The target is a bacterial GIY-YIG nuclease family protein.

Target sequence: MEIRQVLECFAGEFGGIASKFHIRQLKVNEAATCSESYVANPGVYVFWKPNAVVKVGRHLTNARKRALEHIGANTGGTMADLVGLEEARLLLFSVIDPADRHWVAAVEIYLEFKLSPEVRSARLG

Starting binder sequence: MKKKKYKDMTPEERQKYNRLRRPPKLVFDALKKAIKEAKGAPVSKSTRKRLVKVRDEMEELLQ

In silico complex, binder last:
Amino acid sequence: MEIRQVLECFAGEFGGIASKFHIRQLKVNEAATCSESYVANPGVYVFWKPNAVVKVGRHLTNARKRALEHIGANTGGTMADLVGLEEARLLLFSVIDPADRHWVAAVEIYLEFKLSPEVRSARLG
Amino acid sequence: MKKKKYKDMTPEERQKYNRLRRPPKLVFDALKKAIKEAKGAPVSKSTRKRLVKVRDEMEELLQ
């Protein structure tokens, strides 16, 4: 699945609320040092490699921080192998206003189902 | 309760075990709000139905 198809799944299902979200595409190996807007807001994170979605998750306060927990070697992160792949990407679907964080829950449930990631979510919440 | 260590579980056993863990109340409340706001407008009926199913599963685990 290409990144364009991932973005189309989101826009096609959530077009009515898409303006509440800012979407950022980062190289996985640059995620920790990114100073981009909204990466520390509530959001859905998607780990991607050519041509597969690897993991979908969310954090209701800080999407980038949670994504980094999956790639940190000192945390036993399951996504650590992606750090060595130049082509690997982290997509962040962050709400612009944290008051819209309830949509993060809905978007994550849909995308985790729709994108059939290689690593499935462990817990309902 | 059975005390099988998590590391000794198969992938299928781990997924079931984790699926049965108590979800955070904050996530449950957020999902309920999204379902209420999704009525008739921002998302398809099939997606809303999926959100409702997940909400009901969370509610059962929280009770």

All structures and outcomes here come from computation, and none has been measured.

What happens when the binder's first helix takes two swaps, Leu31Val and Glu37Ile?

Result: Predicted affinity is far lower, and the starting design is kept. There, Leu31 rests against target Ile109, while Glu37 hydrogen-bonds to target His102 and Trp103. Valine is shorter and isoleucine's side chain cannot form those bonds, but the variant has no reliable modelled pose, and neither swap can be blamed alone.

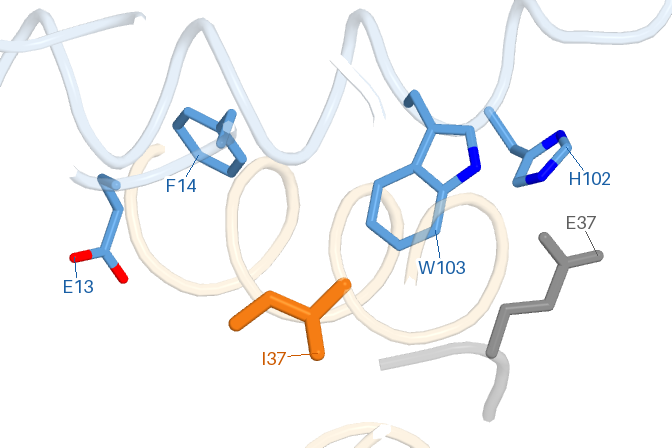
Glu37Ile is overlaid on the earlier pose, with the old side chain gray, the new one orange, and target residues including His102 and Trp103 blue. Throughout, dashed lines are the polar contacts of just the one model drawn; the discussion ignores those that don't recur across predictions.

How does Arg50Glu, in the binder's second helix, fare?

Result: It is predicted to be very harmful and is dropped. Arg50 lies against target Ile109 and Phe113. A shorter, negative side chain may cover this hydrophobic patch poorly, though the variant's placement is too uncertain to tell.

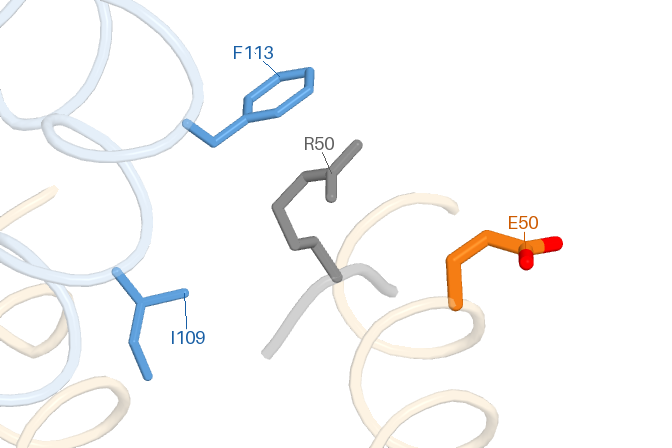
Arg50Glu is overlaid on the earlier pose beside target Ile109 and Phe113.

What does Ala30Gly do in the binder's first helix?

Result: The swap is predicted to be harmless, but brings no gain and is not kept. Alanine's methyl group meets target His102, which glycine only grazes. Binder Arg21 and Pro42 also lose contacts while Leu31 gains one with target Ala106, so the changes may balance out.

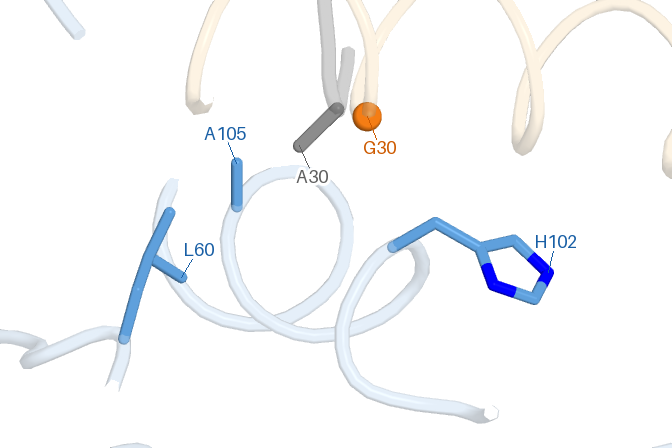
Ala30Gly is shown with target Leu60, His102 and Ala105.

What follows from Leu51Ala in the binder's second helix?

Result: This design is predicted to bind much more weakly and is set aside. Leucine reaches both Ala106 and Ile109 on a target helix, whereas alanine just brushes Ile109. Binder Glu37 also loses its hydrogen bond to target Trp103. The site probably needs more hydrophobic bulk than a methyl group supplies.

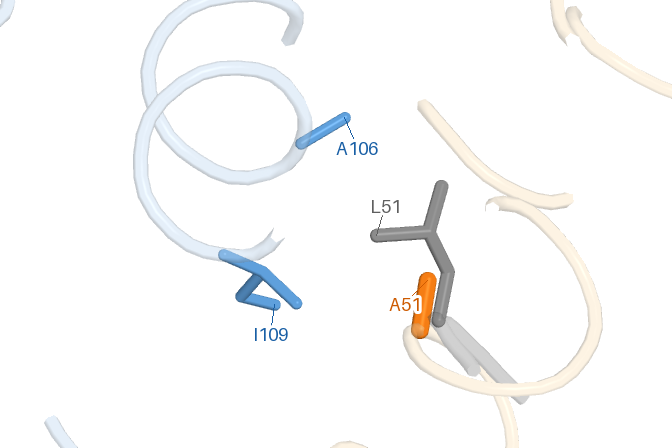
Leu51Ala is shown with target Ala106 and Ile109.

How do Arg22Ile and Pro24Asp act together in the binder's first helix?

Result: They are predicted to impair binding severely, and neither is kept. Pro24 sits against target Arg123, which Arg22 hardly reaches. Aspartate might seem a natural partner for that arginine, but no dependable pose emerges, and the contacts do not explain the loss.

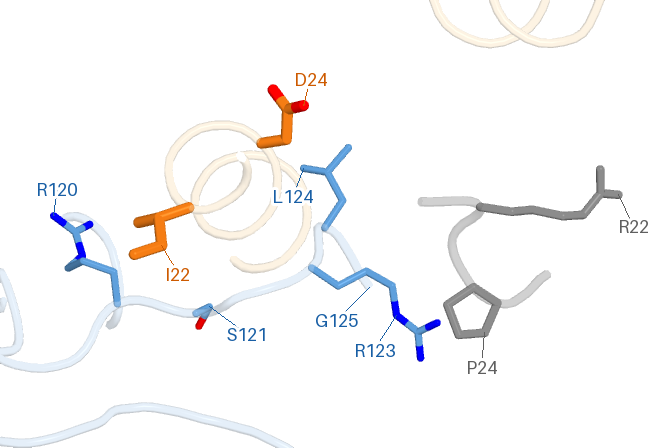
Arg22Ile and Pro24Asp are overlaid on the earlier pose near target Arg123, Leu124 and Gly125.

What about Asn18Tyr in the binder's first helix with Met58Leu in its second?

Result: Predicted affinity falls sharply, so the starting design stays. Asn18 and Met58 touch a target loop at Ala122 and Leu124, respectively. A large ring or a branched chain might fit poorly there, but the new contacts are uncertain and the two effects cannot be separated.

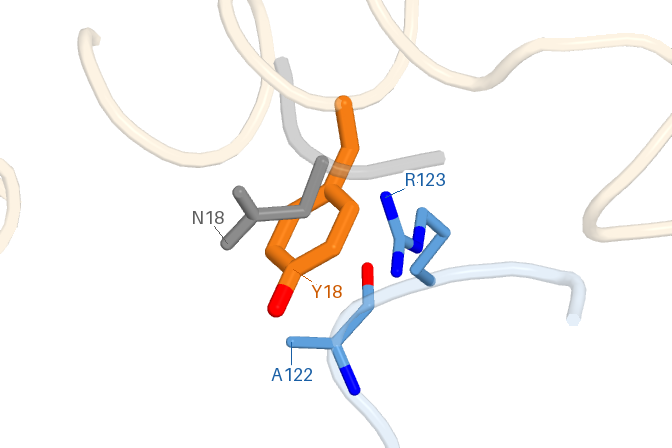
Asn18Tyr is overlaid on the earlier pose beside target Ala122 and Arg123.

How does the binder respond to Ala38Leu in its first helix?

Result: The swap is predicted to weaken binding greatly and is discarded. Ala38 sits against target Trp103. The variant cannot be placed reliably, perhaps because leucine crowds a ring that the small alanine already reaches.

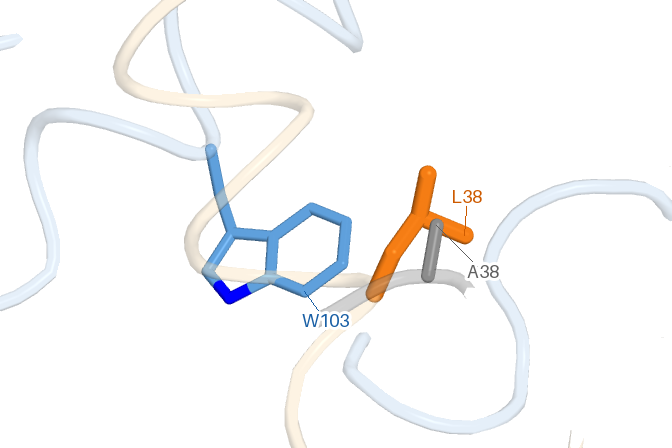
Ala38Leu is overlaid on the earlier pose beside target Trp103.

What is the effect of Arg21His, also in the binder's first helix?

Result: It is predicted to be very harmful, and arginine stays. Arg21 lies against target Arg123 despite their shared positive charge. Histidine should ease that repulsion, yet yields no trustworthy pose, so charge alone does not explain the outcome.

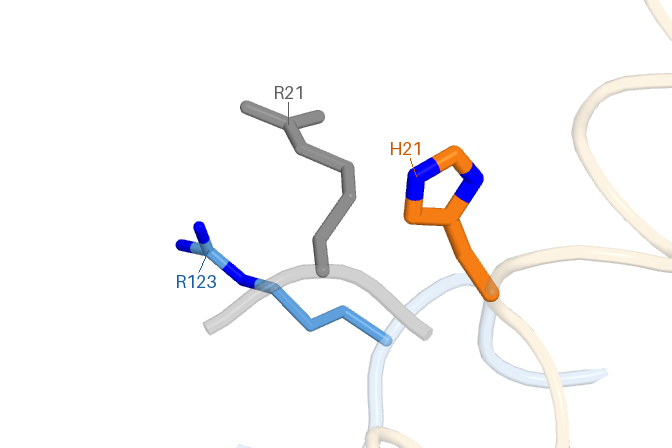
Arg21His is overlaid on the earlier pose beside target Arg123.

What does Val43Leu do in the loop between the binder's helices?

Result: Predicted affinity is much lower, and the swap is dropped. Val43 makes a hydrophobic contact with target Phe14. Leucine is also hydrophobic but leaves the binder's placement uncertain, suggesting that size and shape matter here.

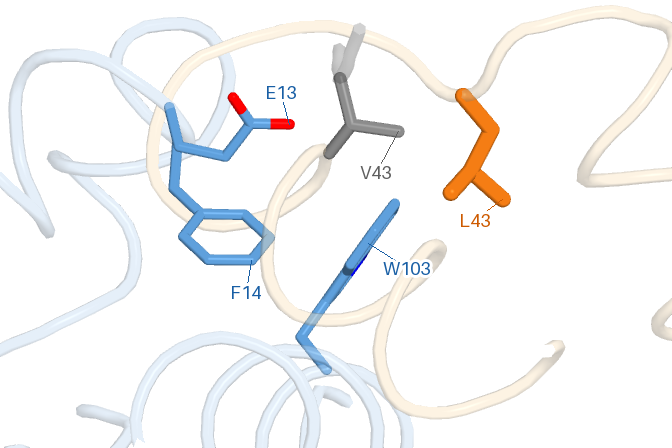
Val43Leu is overlaid on the earlier pose with target Glu13, Phe14 and Trp103.

How does Glu37Tyr fare in the binder's first helix?

Result: It is predicted to impair binding greatly and is not kept. Glu37 hydrogen-bonds to target His102 and Trp103, and with tyrosine no convincing pose is found. Together with the earlier isoleucine design, this suggests that glutamate's carboxylate suits these rings better than a bulky, uncharged group.

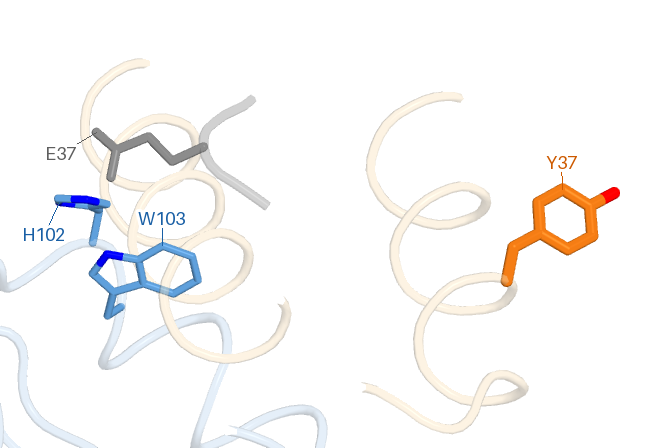
Glu37Tyr is overlaid on the earlier pose beside target His102 and Trp103.

What happens with Pro24Arg in the binder's first helix?

Result: The swap is predicted to improve binding, giving a new best design so far. Proline leaned on target Arg123, while arginine only skims target Leu124 and Gly125. Elsewhere, binder Glu57 gains a salt bridge to Arg123, and binder Arg21 loses its like-charge contact with it. Binder Leu31 also reaches target Ala105, and Asn18 leaves target Ala122. The benefit may therefore be indirect, arising from better charge pairing.

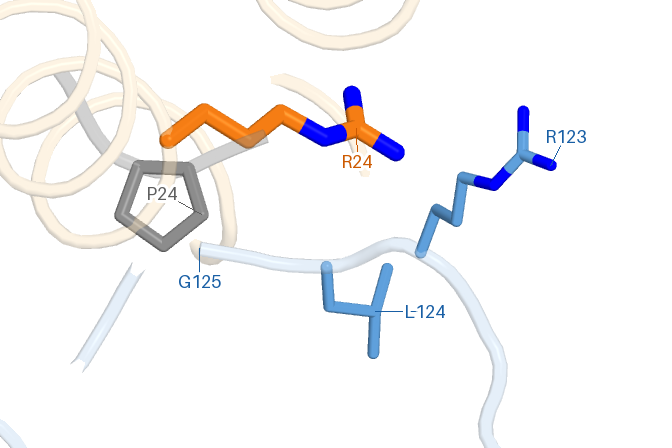
Pro24Arg is shown with target Arg123, Leu124 and Gly125.

With Arg24 in place, what does Val27Tyr do in the same binder helix?

Result: Predicted affinity is higher, and the swap is carried forward. In the preceding design, valine touches target Gly125, whereas tyrosine spreads across target Arg58, Leu60 and Ala105. Its broad ring plausibly outweighs the losses elsewhere: binder Leu31 leaves target Ile109, and target Trp103 loses its contact with binder Ala34 and its hydrogen bond to Glu37.

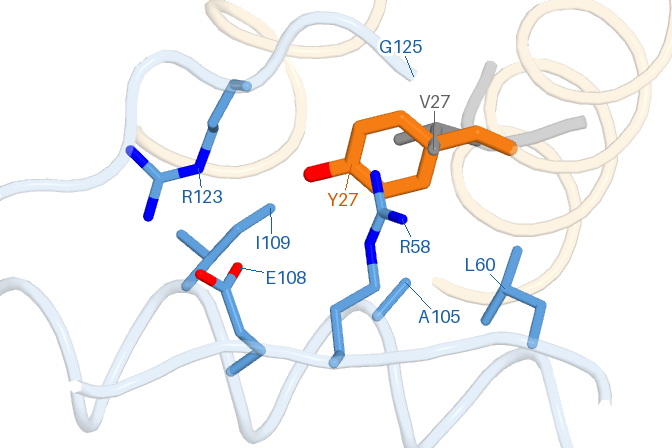
Val27Tyr is shown with target residues including Arg58, Leu60, Ala105 and Gly125.

What comes of adding Pro42Gly in the binder's loop and Val54Ala in its second helix?

Result: The pair is predicted to strengthen binding, and both join the best design so far. Proline's contact with target Gly16 gives way to a faint one between glycine and target Glu13. Valine met target Ile109 and Arg123, while alanine only grazes Ile109. Meanwhile, binder Ala41 gains contact with target Trp103, and binder Arg50 with Ile109. Smaller residues may let their neighbors settle closer, though neither swap can be credited alone.

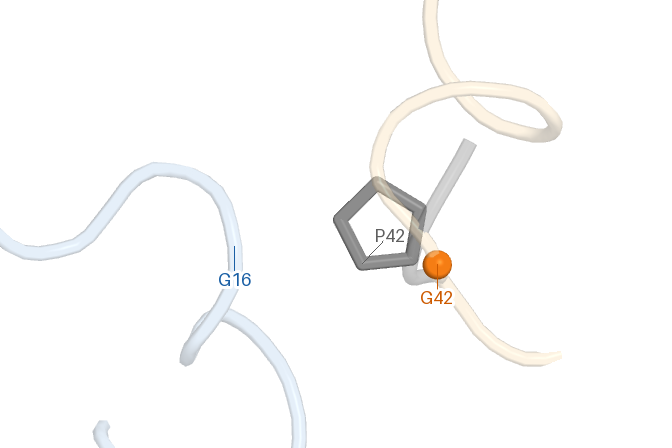
Pro42Gly is shown with target Gly16.

How does Arg24Trp, in the binder's first helix, affect this design?

Result: Predicted affinity is lower, so arginine is retained. In the best design so far, Arg24 hydrogen-bonds to the backbone of target Leu124, while tryptophan simply rests against that residue. Other contacts shift both ways: binder Tyr27 gains a hydrogen bond to target Glu108, for example, and Val43 loses target Trp103. Arginine's backbone bond may be worth more than the ring's contact.

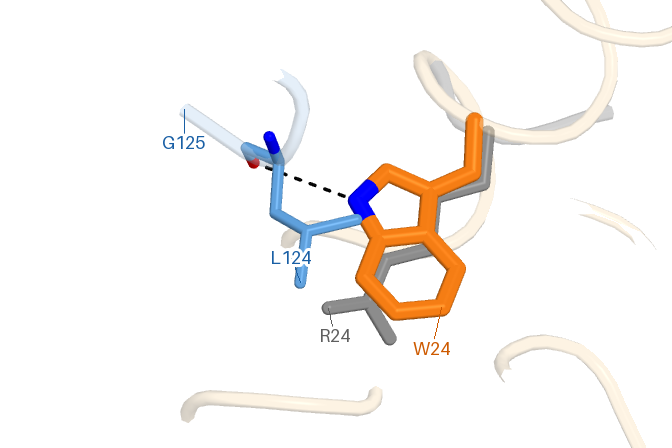
Arg24Trp is shown with target Leu124 and Gly125.

What does Leu51Val do in the binder's second helix?

Result: It is predicted to be very harmful, and leucine stays. Leu51 spans target Ala106 and Ile109, while the valine design has no reliable placement. Since alanine also fares badly, the position seems to need leucine's reach as well as its hydrophobicity.

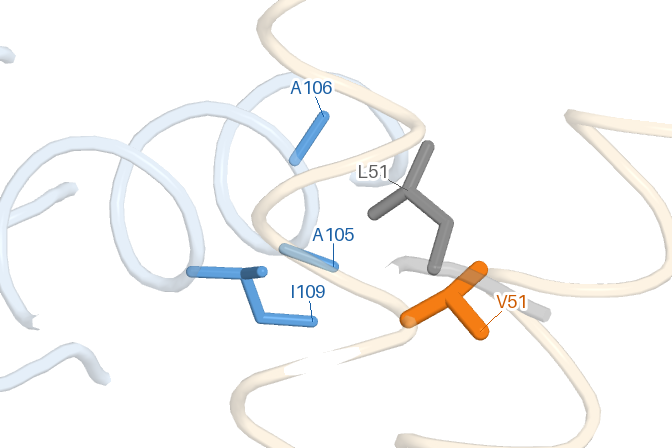
Leu51Val is overlaid on the earlier pose with target Ala105, Ala106 and Ile109.

What follows from Lys33Arg in the binder's first helix?

Result: Predicted affinity is about the same, and lysine is kept. Both long, positive side chains lie against target His102. Arginine adds a hydrogen bond to the backbone of target Ala99, showing that an extra bond need not improve a prediction.

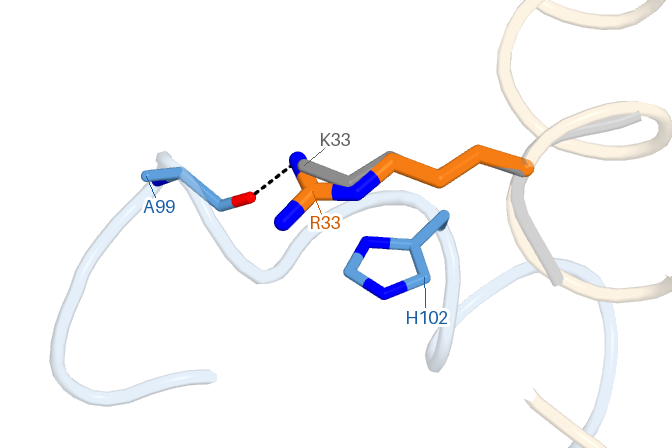
Lys33Arg is shown with target Ala99 and His102.

The best design overall carries Pro24Arg, Val27Tyr, Pro42Gly and Val54Ala. Its interface is modelled with confidence, and its predicted affinity is far higher than that of the starting design.

Final binder sequence: MKKKKYKDMTPEERQKYNRLRRPRKLYFDALKKAIKEAKGAGVSKSTRKRLVKARDEMEELLQ

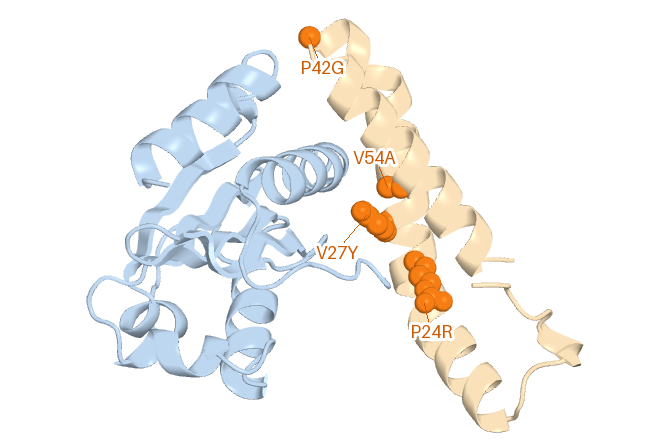
The final complex shows the target in pale blue and the binder in pale orange, with side chains that differ from the start as orange spheres.

Against this target, the predictions favor a binder that covers the helix running through target His102, Trp103, Ala106 and Ile109. On the binder, that means leucine's hydrophobic reach at 51, a long arginine at 50, a hydrogen-bonding glutamate at 37 and a small alanine at 38. They also favor tyrosine at 27 against target Arg58, Leu60 and Ala105, arginine at 24 by the backbone of target Leu124, and valine at 43 against target Phe14 and Trp103. Binder Ser44 and Thr47 hydrogen-bond to target Glu13, though no swap tests them.

Small residues at binder positions 42 and 54 are favored as a pair, while glycine at 30 and arginine at 33 are tolerated. The predictions argue against shortening Leu51, reversing the charge of Arg50, putting leucine at 38 or 43, or placing histidine at 21, tryptophan at 24 or tyrosine at 37.